Mutating an antibody against a UPF0235 protein

The target was UPF0235 protein KDA68_10360 from a Planctomycetaceae bacterium, possibly a single domain of it: MSDLPPYLEAHPDGVLVTVQARAGGSRNAITETQGDALKMMVTQVPEKGKANKVLCEVLARGLGLRKSQVELISGETSPRKKFLIRGTTVDELALRLASN

The starting antibody Fv, numbered sequentially along each chain, was: VH: EVQLLESGGGLVQPGGSLRLSCAASGFIFLRPLMMWVRQAPGKGLEWVSGIAQFNGHAVYADSVKGRFTISRDNSKNTLYLQMNSLRAEDTAVYYCAYDPTAIIDDDELDIWGQGTMVTVSS VL: DIQMTQSPSTLSASVGDRVTITCRASQSIDDNLAWYQQKPGKAPKLLIYKADNLASGVPSRFSGSGSGTEFTLTISSLQPDDFATYYCQQDEEWFTFGQGTKVEIK

Computed backbone of the complex, before any changes:
């Protein structure tokens, strides 16, 4: 019943995903899927909005989503962020994240 | 240095099947999305299919949905395209490539294979 | 699907000319547009990503601009190596290529 990642929450419009982000890394990637947040890295140093936009795009492509499905909801200036992913379910995303 | 090499093309009759392979050397498993793009002789580029980083979701162009299956074997660093129910209009050079969004690192911005030719003819 | 329309389909130009190619999207794609160069018998080569970012190793005479629905690729001074076919590609909603623009020697 409860093998679902804790960073996935149901939302009326889809799924909320909690992300821990690191800027200035060596790659643009989803780096860890275990734990209380989905860990991500981007190579961009912080510049208003650019790192966040890259995070949305990397999240969309890493999960096989359209870019239009992913929206930053909170944490614009924080390494801990929440994204809304539309048109999906917690179970569907959990399945996609379990492969590695 | 990452390189992509397609293989498995050839001549096949309409209704037949063919399996393409794309071998990646230096492939890094954490890439967000890989894809197949085709080009009919004398025509433009057409996206065919993509597969996400975690192998949990495949996406297809409407023209091939239900007939083609994309997959990847991470232990072999290989991307596959199974093509069934082939039609004359599937005749093209097939390329494997990274999605431009996934190609944000400078070292990997220009990664396409050289292509493999598929001819569907009666 | 998002339709991508390039203009012109074919362009004749001389070495040294400024060349401009336009790509229009059927709906907004923000800055999610790439430009590719392709020569006969070769795989496409990425020139521009995210509308206006020059890919590594691409000469500075290439530039991109635009957002939303209208985008432009510019070659500031055409060189012999630039005679090729150019494609735009959107990646906002999966992927769609424009039909291509062939740049030919005048």
């Amino acid at each position: 019943m409860s093998d679902l990642p804790p960073y996935l929450e149901a939302h009326p419009d889809g799924v909320l995903v909690t992300v821990q982000a690191r800027a200035g890394g060596s790659r643009n990637a989803i780096t860890e899927t275990q734990g209380d947040a989905l860990k991500m890295m981007v190579t961009q140093v912080p510049e208003k909005g650019k790192a966040n936009k890259v995070l949305c795009e990397v999240l969309a492509r890493g999960l096989g989503l359209r870019k239009s499905q992913v929206e930053l909801i909170s944490g614009e200036t924080s390494p801990r962020k929440k994204f809304l992913i539309r048109g999906t379910t917690v179970d569907e995303l959990a399945l996609r994240l379990a492969s590695n | 240095e990452v390189q992509l090499l397609e293989s498995g093309g050839g001549l096949v009759q309409p209704g037949g099947s063919l399996r393409l392979s794309c071998a990646a050397s230096g492939f890094i498993f954490l890439r967000p999305l890989m894809m197949w793009v085709r080009q009919a002789p004398g025509k433009g580029l057409e996206w065919v299919s993509g597969i996400a980083q975690f192998n949990g979701h495949a996406v297809y162009a409407d023209s091939v949905k239900g007939r083609f299956t994309i997959s990847r074997d991470n232990s072999k660093n290989t991307l596959y395209l199974q093509m069934n129910s082939l039609r004359a209009e599937d005749t093209a050079v097939y390329y494997c490539a990274y999605d431009p969004t996934a190609i944000i690192d400078d070292d990997e911005l220009d990664i396409w294979g050289q292509g493999t030719m598929v001819t569907v003819s009666s | 699907d998002i339709q991508m329309t390039q203009s012109p389909s074919t362009l004749s130009a001389s070495v040294g000319d400024r060349v401009t190619i336009t790509c229009r999207a059927s709906q907004s794609i923000d800055d999610n547009l790439a430009w590719y160069q392709q020569k006969p018998g070769k795989a496409p080569k990425l020139l521009i990503y995210k509308a206006d970012n020059l890919a590594s190793g691409v000469p500075s005479r290439f530039s991109g601009s635009g957002s939303g629905t209208e985008f432009t690729l510019t070659i500031s001074s055409l060189q012999p190596d630039d005679f090729a076919t150019y494609y735009c590609q959107q990646d906002e909603e999966w992927f769609t290529f424009g039909q291509g623009t062939k740049v030919e020697i005048k």

All structures and effects on binding described here were computed, not measured in a laboratory.

Round 1 changed heavy-chain Phe54 to Tyr and light-chain Asn32 to Pro, and predicted binding was greatly reduced. Phe54, in CDR-H2, had rested against target Ile30, Thr33 and Asn100, while Asn32, in CDR-L1, had hydrogen-bonded to target Lys67. Proline cannot make that side-chain bond, but the mutant could not be placed reliably, so the cause remained uncertain. The starting sequence stayed the working design.

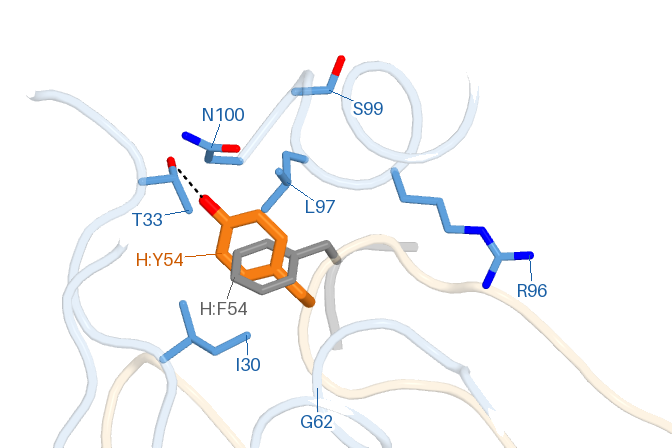
Heavy-chain Phe54 to Tyr near target Ile30, Thr33 and Asn100, with the old side chain gray, the new one orange and target residues blue. Here and below, any dashes link polar atoms that lie close in one sampled model; the discussion ignores those that don't recur across predictions.

Round 2 combined heavy-chain His57 to Phe with heavy-chain Thr101 to Ile, which improved predicted binding. Phe57 kept histidine's contact with target Arg96, whose long side chain can lie along an aromatic ring, but left Gly64. In CDR-H3, Ile101 gave up threonine's hydrogen bond to target Lys67, stayed against Glu57 and Arg61, and bonded to Asn28 through its backbone. Both mutations entered the working design, their contributions unseparated.

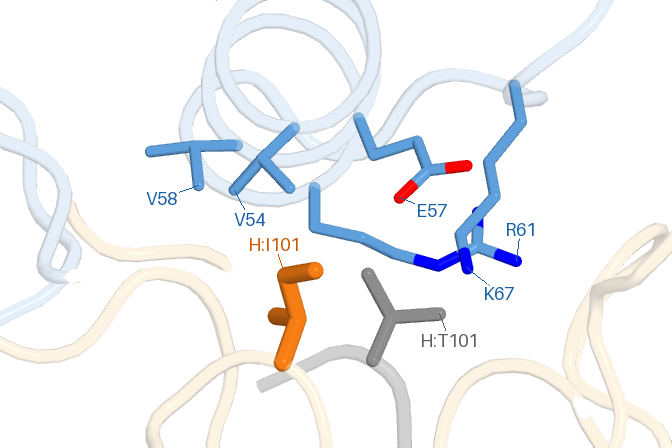
Heavy-chain Thr101 to Ile beside target Glu57, Arg61 and Lys67.

In round 3, heavy-chain Gln53 to Lys ranked worse. Glutamine had hydrogen-bonded to the backbone of target Ile30 and Gly62, whereas lysine found no lasting partner. Its positive charge may have been unwelcome on a surface already bearing target Arg27 and Arg61. Gln53 was retained.

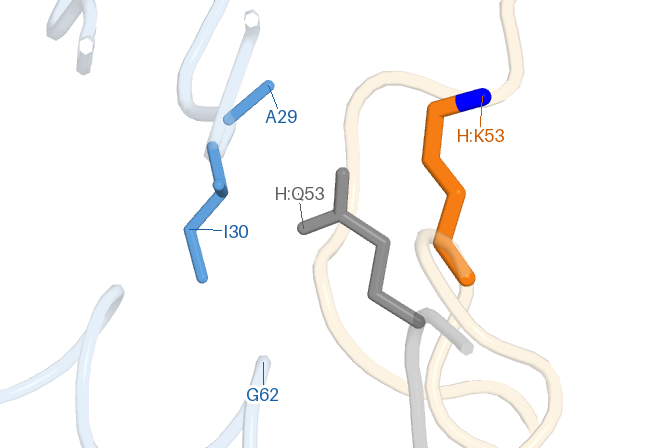
Heavy-chain Gln53 to Lys near target Ala29, Ile30 and Gly62.

Round 4 changed heavy-chain Leu30 to Phe and Pro32 to Leu, both in CDR-H1, leaving predicted binding essentially unchanged. Phe30 lost leucine's contact with target Arg27, while Leu32 added target Val58 to proline's contacts with Asn28 and Arg61. Loss and gain may have offset each other, and neither mutation was kept.

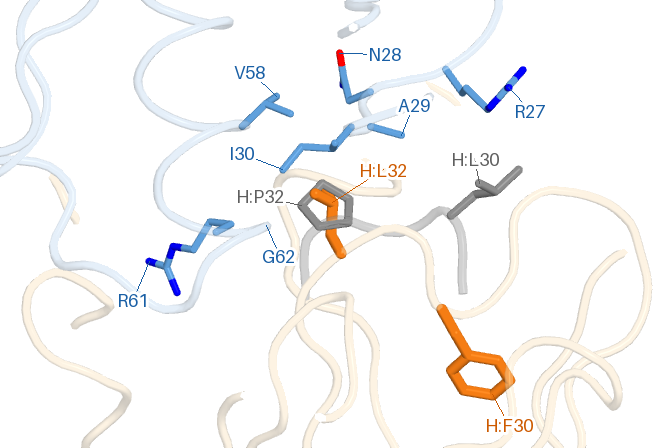
Heavy-chain Pro32 to Leu and Leu30 to Phe near target Arg27, Asn28, Val58 and Arg61.

Round 5 paired heavy-chain Gln53 to Glu with light-chain Asp30 to Tyr, and the predicted effect was neutral. The antibody settled differently, with Glu53 only grazing the target and Tyr30 trading a salt bridge with target Lys53 for contact with Ser68. New hydrogen bonds from light-chain Glu92 to target Lys67 and Ser68 perhaps compensated. The working design stood.

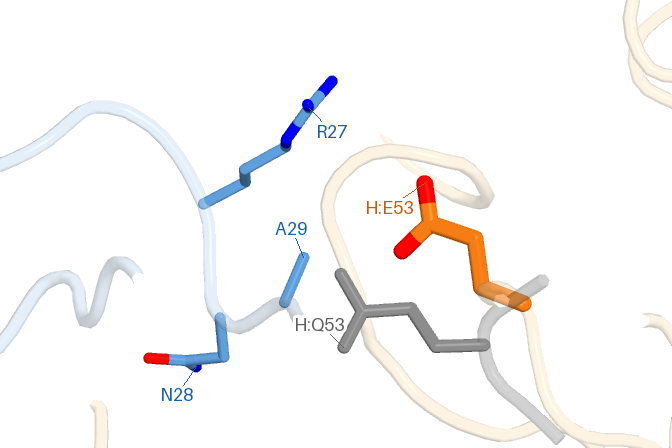
Heavy-chain Gln53 to Glu near target Arg27, Asn28 and Ala29, with the old binder overlaid on the new pose.

In round 6, heavy-chain Leu33 to Pro and Phe54 to Pro were together predicted to diminish binding. The antibody moved, and position 33 left target Arg61 for Gly64 and Leu65. Pro54 retained none of phenylalanine's contacts with target Ile30, Thr33 and Leu97. Proline is short and restricts the backbone, so either mutation could have disturbed the fit. Both were dropped.

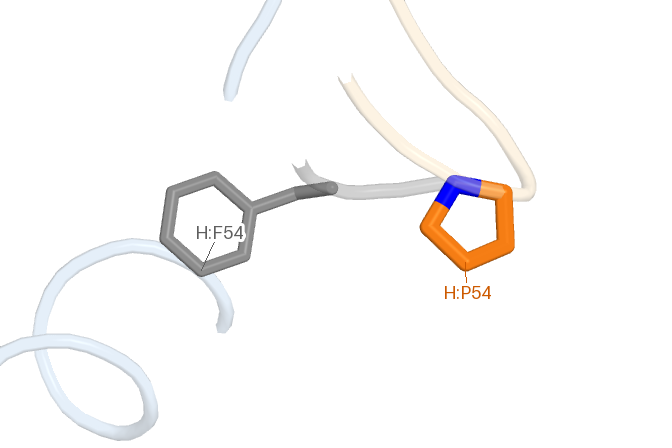
Heavy-chain Phe54 to Pro, with the old binder overlaid on the new pose and no target residue near enough to draw.

Round 7 changed light-chain Asp30 to Gln and Asp91 to Arg, and the pair ranked far worse. The aspartates had formed salt bridges with target Lys53 and Lys67, respectively. No dependable arrangement emerged for the mutant, but arginine at this CDR-L3 position would plausibly be repelled by target Arg61 and Lys67. Both aspartates stayed.

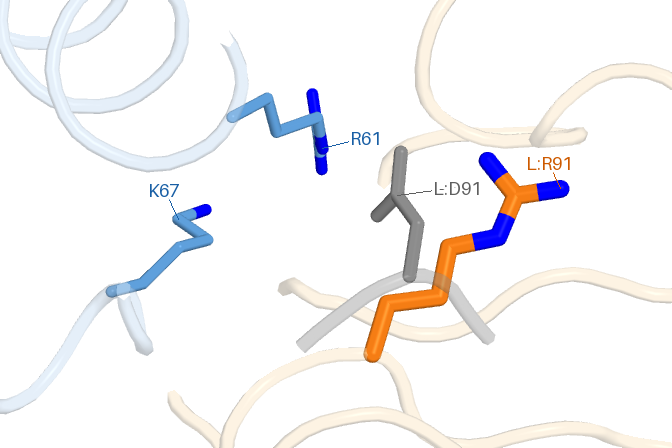
Light-chain Asp91 to Arg beside target Arg61 and Lys67.

Round 8 introduced heavy-chain Ile104 to Leu and light-chain Asn32 to Ile, with a negative predicted effect. Position 104 was peripheral with either residue. Ile32 still touched target Lys67 but could not accept its hydrogen bond, and neighboring light-chain Asp31 lost its salt bridge to target Lys53. These polar losses seemed the likelier cause, and the pair was discarded.

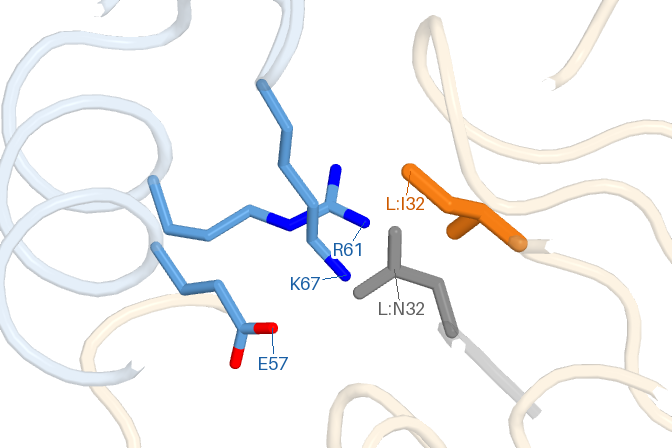
Light-chain Asn32 to Ile near target Glu57, Arg61 and Lys67.

In round 9, light-chain Asp91 to Trp and Glu93 to Gln sharply reduced predicted binding. Trp91 preserved a backbone hydrogen bond to target Arg61 but not the salt bridge with Lys67, and Gln93 lacked glutamate's salt bridge with target Arg66. The antibody repositioned, and light-chain Asn32 lost its bond to target Lys67 too. This basic stretch apparently favored acidic partners, and neither mutation was adopted.

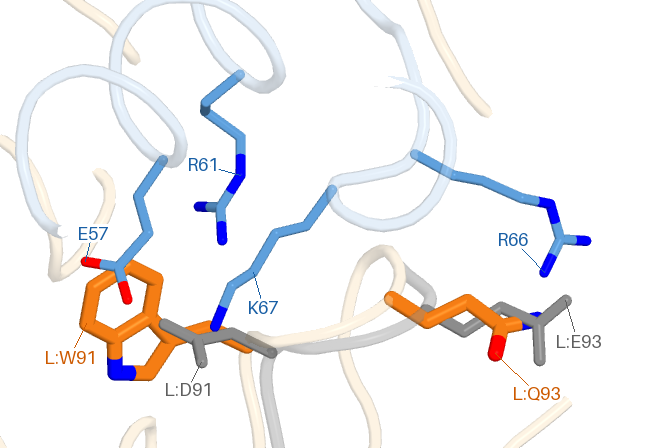
Light-chain Asp91 to Trp and Glu93 to Gln near target Arg61, Arg66 and Lys67.

Round 10 changed heavy-chain Phe54 to Tyr and Phe57 to Leu, a combination expected to hurt binding. In an altered orientation, Tyr54 held only target Thr33, losing Ile30 and Leu97, and Leu57 merely brushed target Arg96. A hydroxyl may have suited the greasy patch poorly, or leucine may have been too small to replace a ring. Both phenylalanines remained.

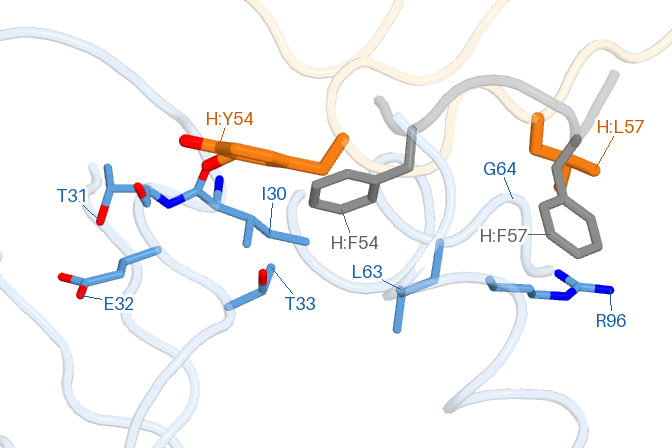
Heavy-chain Phe54 to Tyr and Phe57 to Leu near target Ile30, Thr33 and Arg96.

Round 11 changed light-chain Glu92 to Leu alone, and predicted binding improved. Glutamate had only skimmed target Arg61, Lys67 and Ser68. Leucine settled against Ser68, and its backbone hydrogen-bonded to that of Lys67. Close fit seemingly mattered more here than a charge without a firm partner. Leu92 joined the working design.

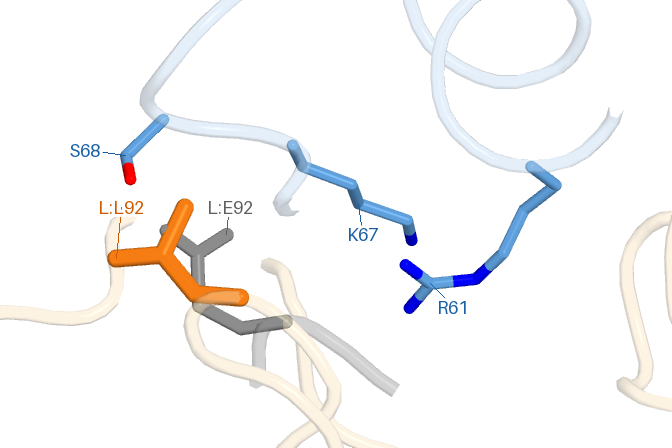
Light-chain Glu92 to Leu beside target Arg61, Lys67 and Ser68.

In round 12, heavy-chain Leu33 to Tyr ranked about level with the working design. Tyrosine lay against target Arg61 as leucine had. Light-chain Asp91 gained a salt bridge to that arginine, but heavy-chain Pro32 and Gln53 lost contacts. The site evidently had room for a ring, though the mutation was not kept.

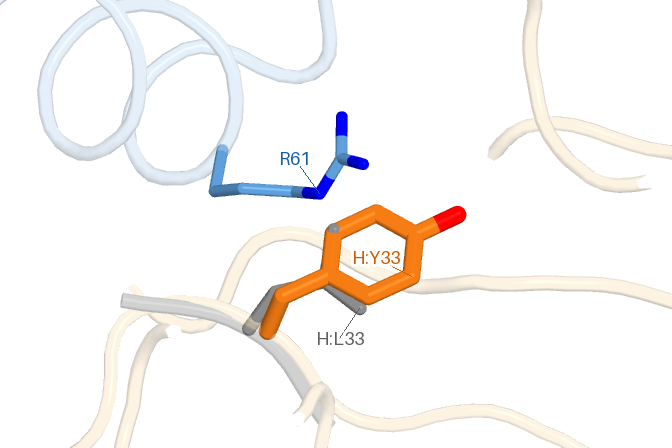
Heavy-chain Leu33 to Tyr beside target Arg61.

Round 13 changed heavy-chain Gly56 to Ile, which was predicted to diminish binding. Glycine had scarcely met the target, whereas isoleucine reached target Leu95, Arg96 and Ser99, so the contacts did not explain the loss. The loop may have needed a backbone shape that glycine adopts easily. Gly56 stayed.

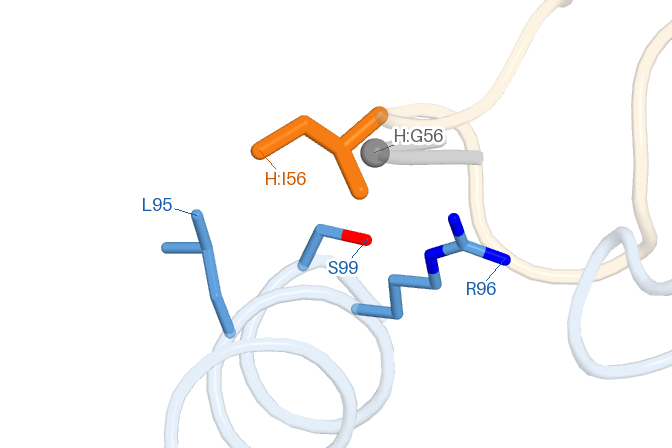
Heavy-chain Gly56 to Ile near target Leu95, Arg96 and Ser99.

Round 14 combined heavy-chain Leu33 to Gly with light-chain Asp91 to Ser, and the result ranked worse. Gly33 had no side chain to cover target Arg61, and heavy-chain Pro32 also lost touch with it. Ser91 kept the backbone bond to target Arg61 but offered Lys67 a neutral hydrogen bond in place of a salt bridge. Either loss could have mattered, and both mutations were set aside.

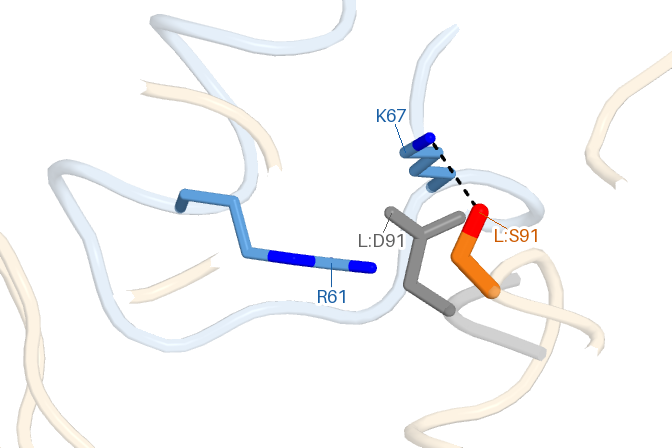
Light-chain Asp91 to Ser beside target Arg61 and Lys67.

In round 15, heavy-chain Asn55 to Ile and the reversion of heavy-chain Ile101 to Thr were predicted to boost binding. Asparagine had hardly reached target Ser99, but isoleucine nestled against Leu63, Arg96 and Asn100, plausibly burying more nonpolar surface. Thr101 stayed against target Glu57 and Arg61 without the backbone bond to Asn28, and heavy-chain Gln53 lost its hydrogen bonds. Both mutations were carried forward, with the credit undivided.

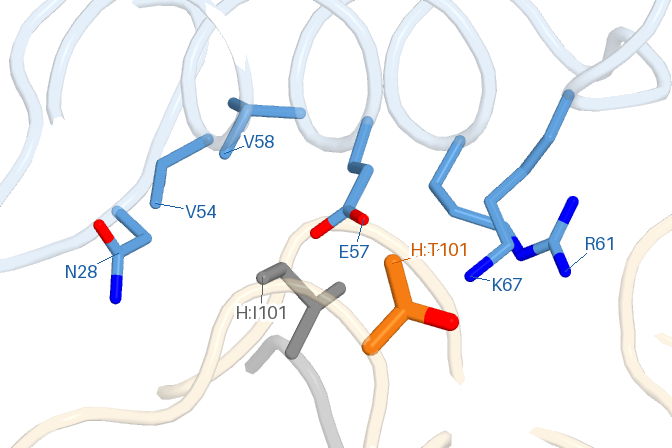
Heavy-chain Ile101 to Thr near target Asn28, Glu57 and Arg61.

Round 16 changed heavy-chain Leu33 to Phe and Gln53 to Leu, and the predicted effect was positive. Phe33 took over leucine's contact with target Arg61, while position 53 made no persistent contact before or after. A ring can stack on arginine, but tyrosine had brought no predicted gain there, so the contacts left this result unexplained. Both mutations were kept.

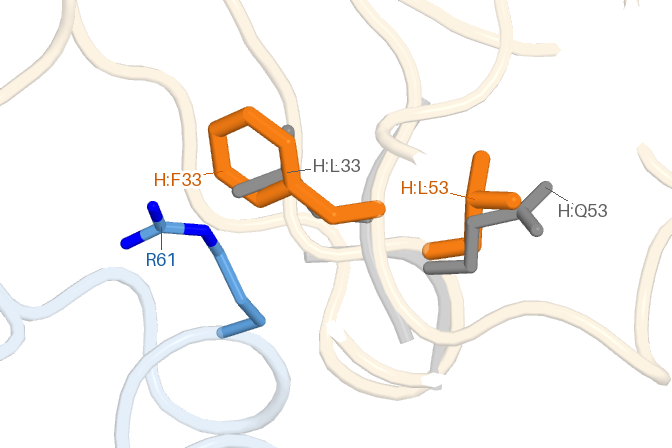
Heavy-chain Leu33 to Phe and Gln53 to Leu, with target Arg61.

That design was the best overall, ranking far better than the start, with a confidently predicted interface. It carried heavy-chain Phe33, Leu53, Ile55 and Phe57 and light-chain Leu92: VH: EVQLLESGGGLVQPGGSLRLSCAASGFIFLRPFMMWVRQAPGKGLEWVSGIALFIGFAVYADSVKGRFTISRDNSKNTLYLQMNSLRAEDTAVYYCAYDPTAIIDDDELDIWGQGTMVTVSS VL: DIQMTQSPSTLSASVGDRVTITCRASQSIDDNLAWYQQKPGKAPKLLIYKADNLASGVPSRFSGSGSGTEFTLTISSLQPDDFATYYCQQDLEWFTFGQGTKVEIK

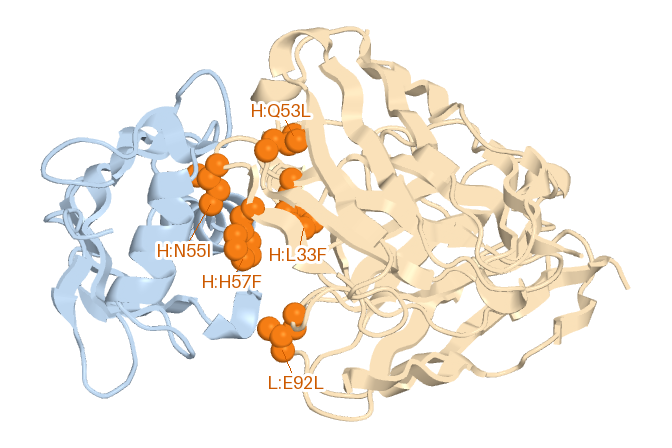
The final complex, with the target pale blue, the binder pale orange and side chains differing from the start as orange spheres.

The predictions favored acidic and polar partners for the target's exposed basic residues. Light-chain Asp91 and Asn32 held target Lys67, light-chain Glu93 paired with target Arg66, and light-chain Asp31 with target Lys53. Target Arg61, on a helix, took both a charge from heavy-chain Asp99 and nonpolar cover from heavy-chain Pro32 and Phe33 and light-chain Phe95.

Around these, the predictions favored hydrophobic side chains: heavy-chain Phe54 on the target's Ile30 strand, heavy-chain Ile55 and Phe57 at target Arg96, light-chain Leu92 at target Ser68, and light-chain Trp94 along the target's Gly64 to Arg66 loop. They disfavored lysine at heavy-chain 53 and isoleucine at heavy-chain 56. Replacing light-chain Asp91, light-chain Asn32 or heavy-chain Phe54 also looked best avoided, although each was only ever changed alongside another mutation.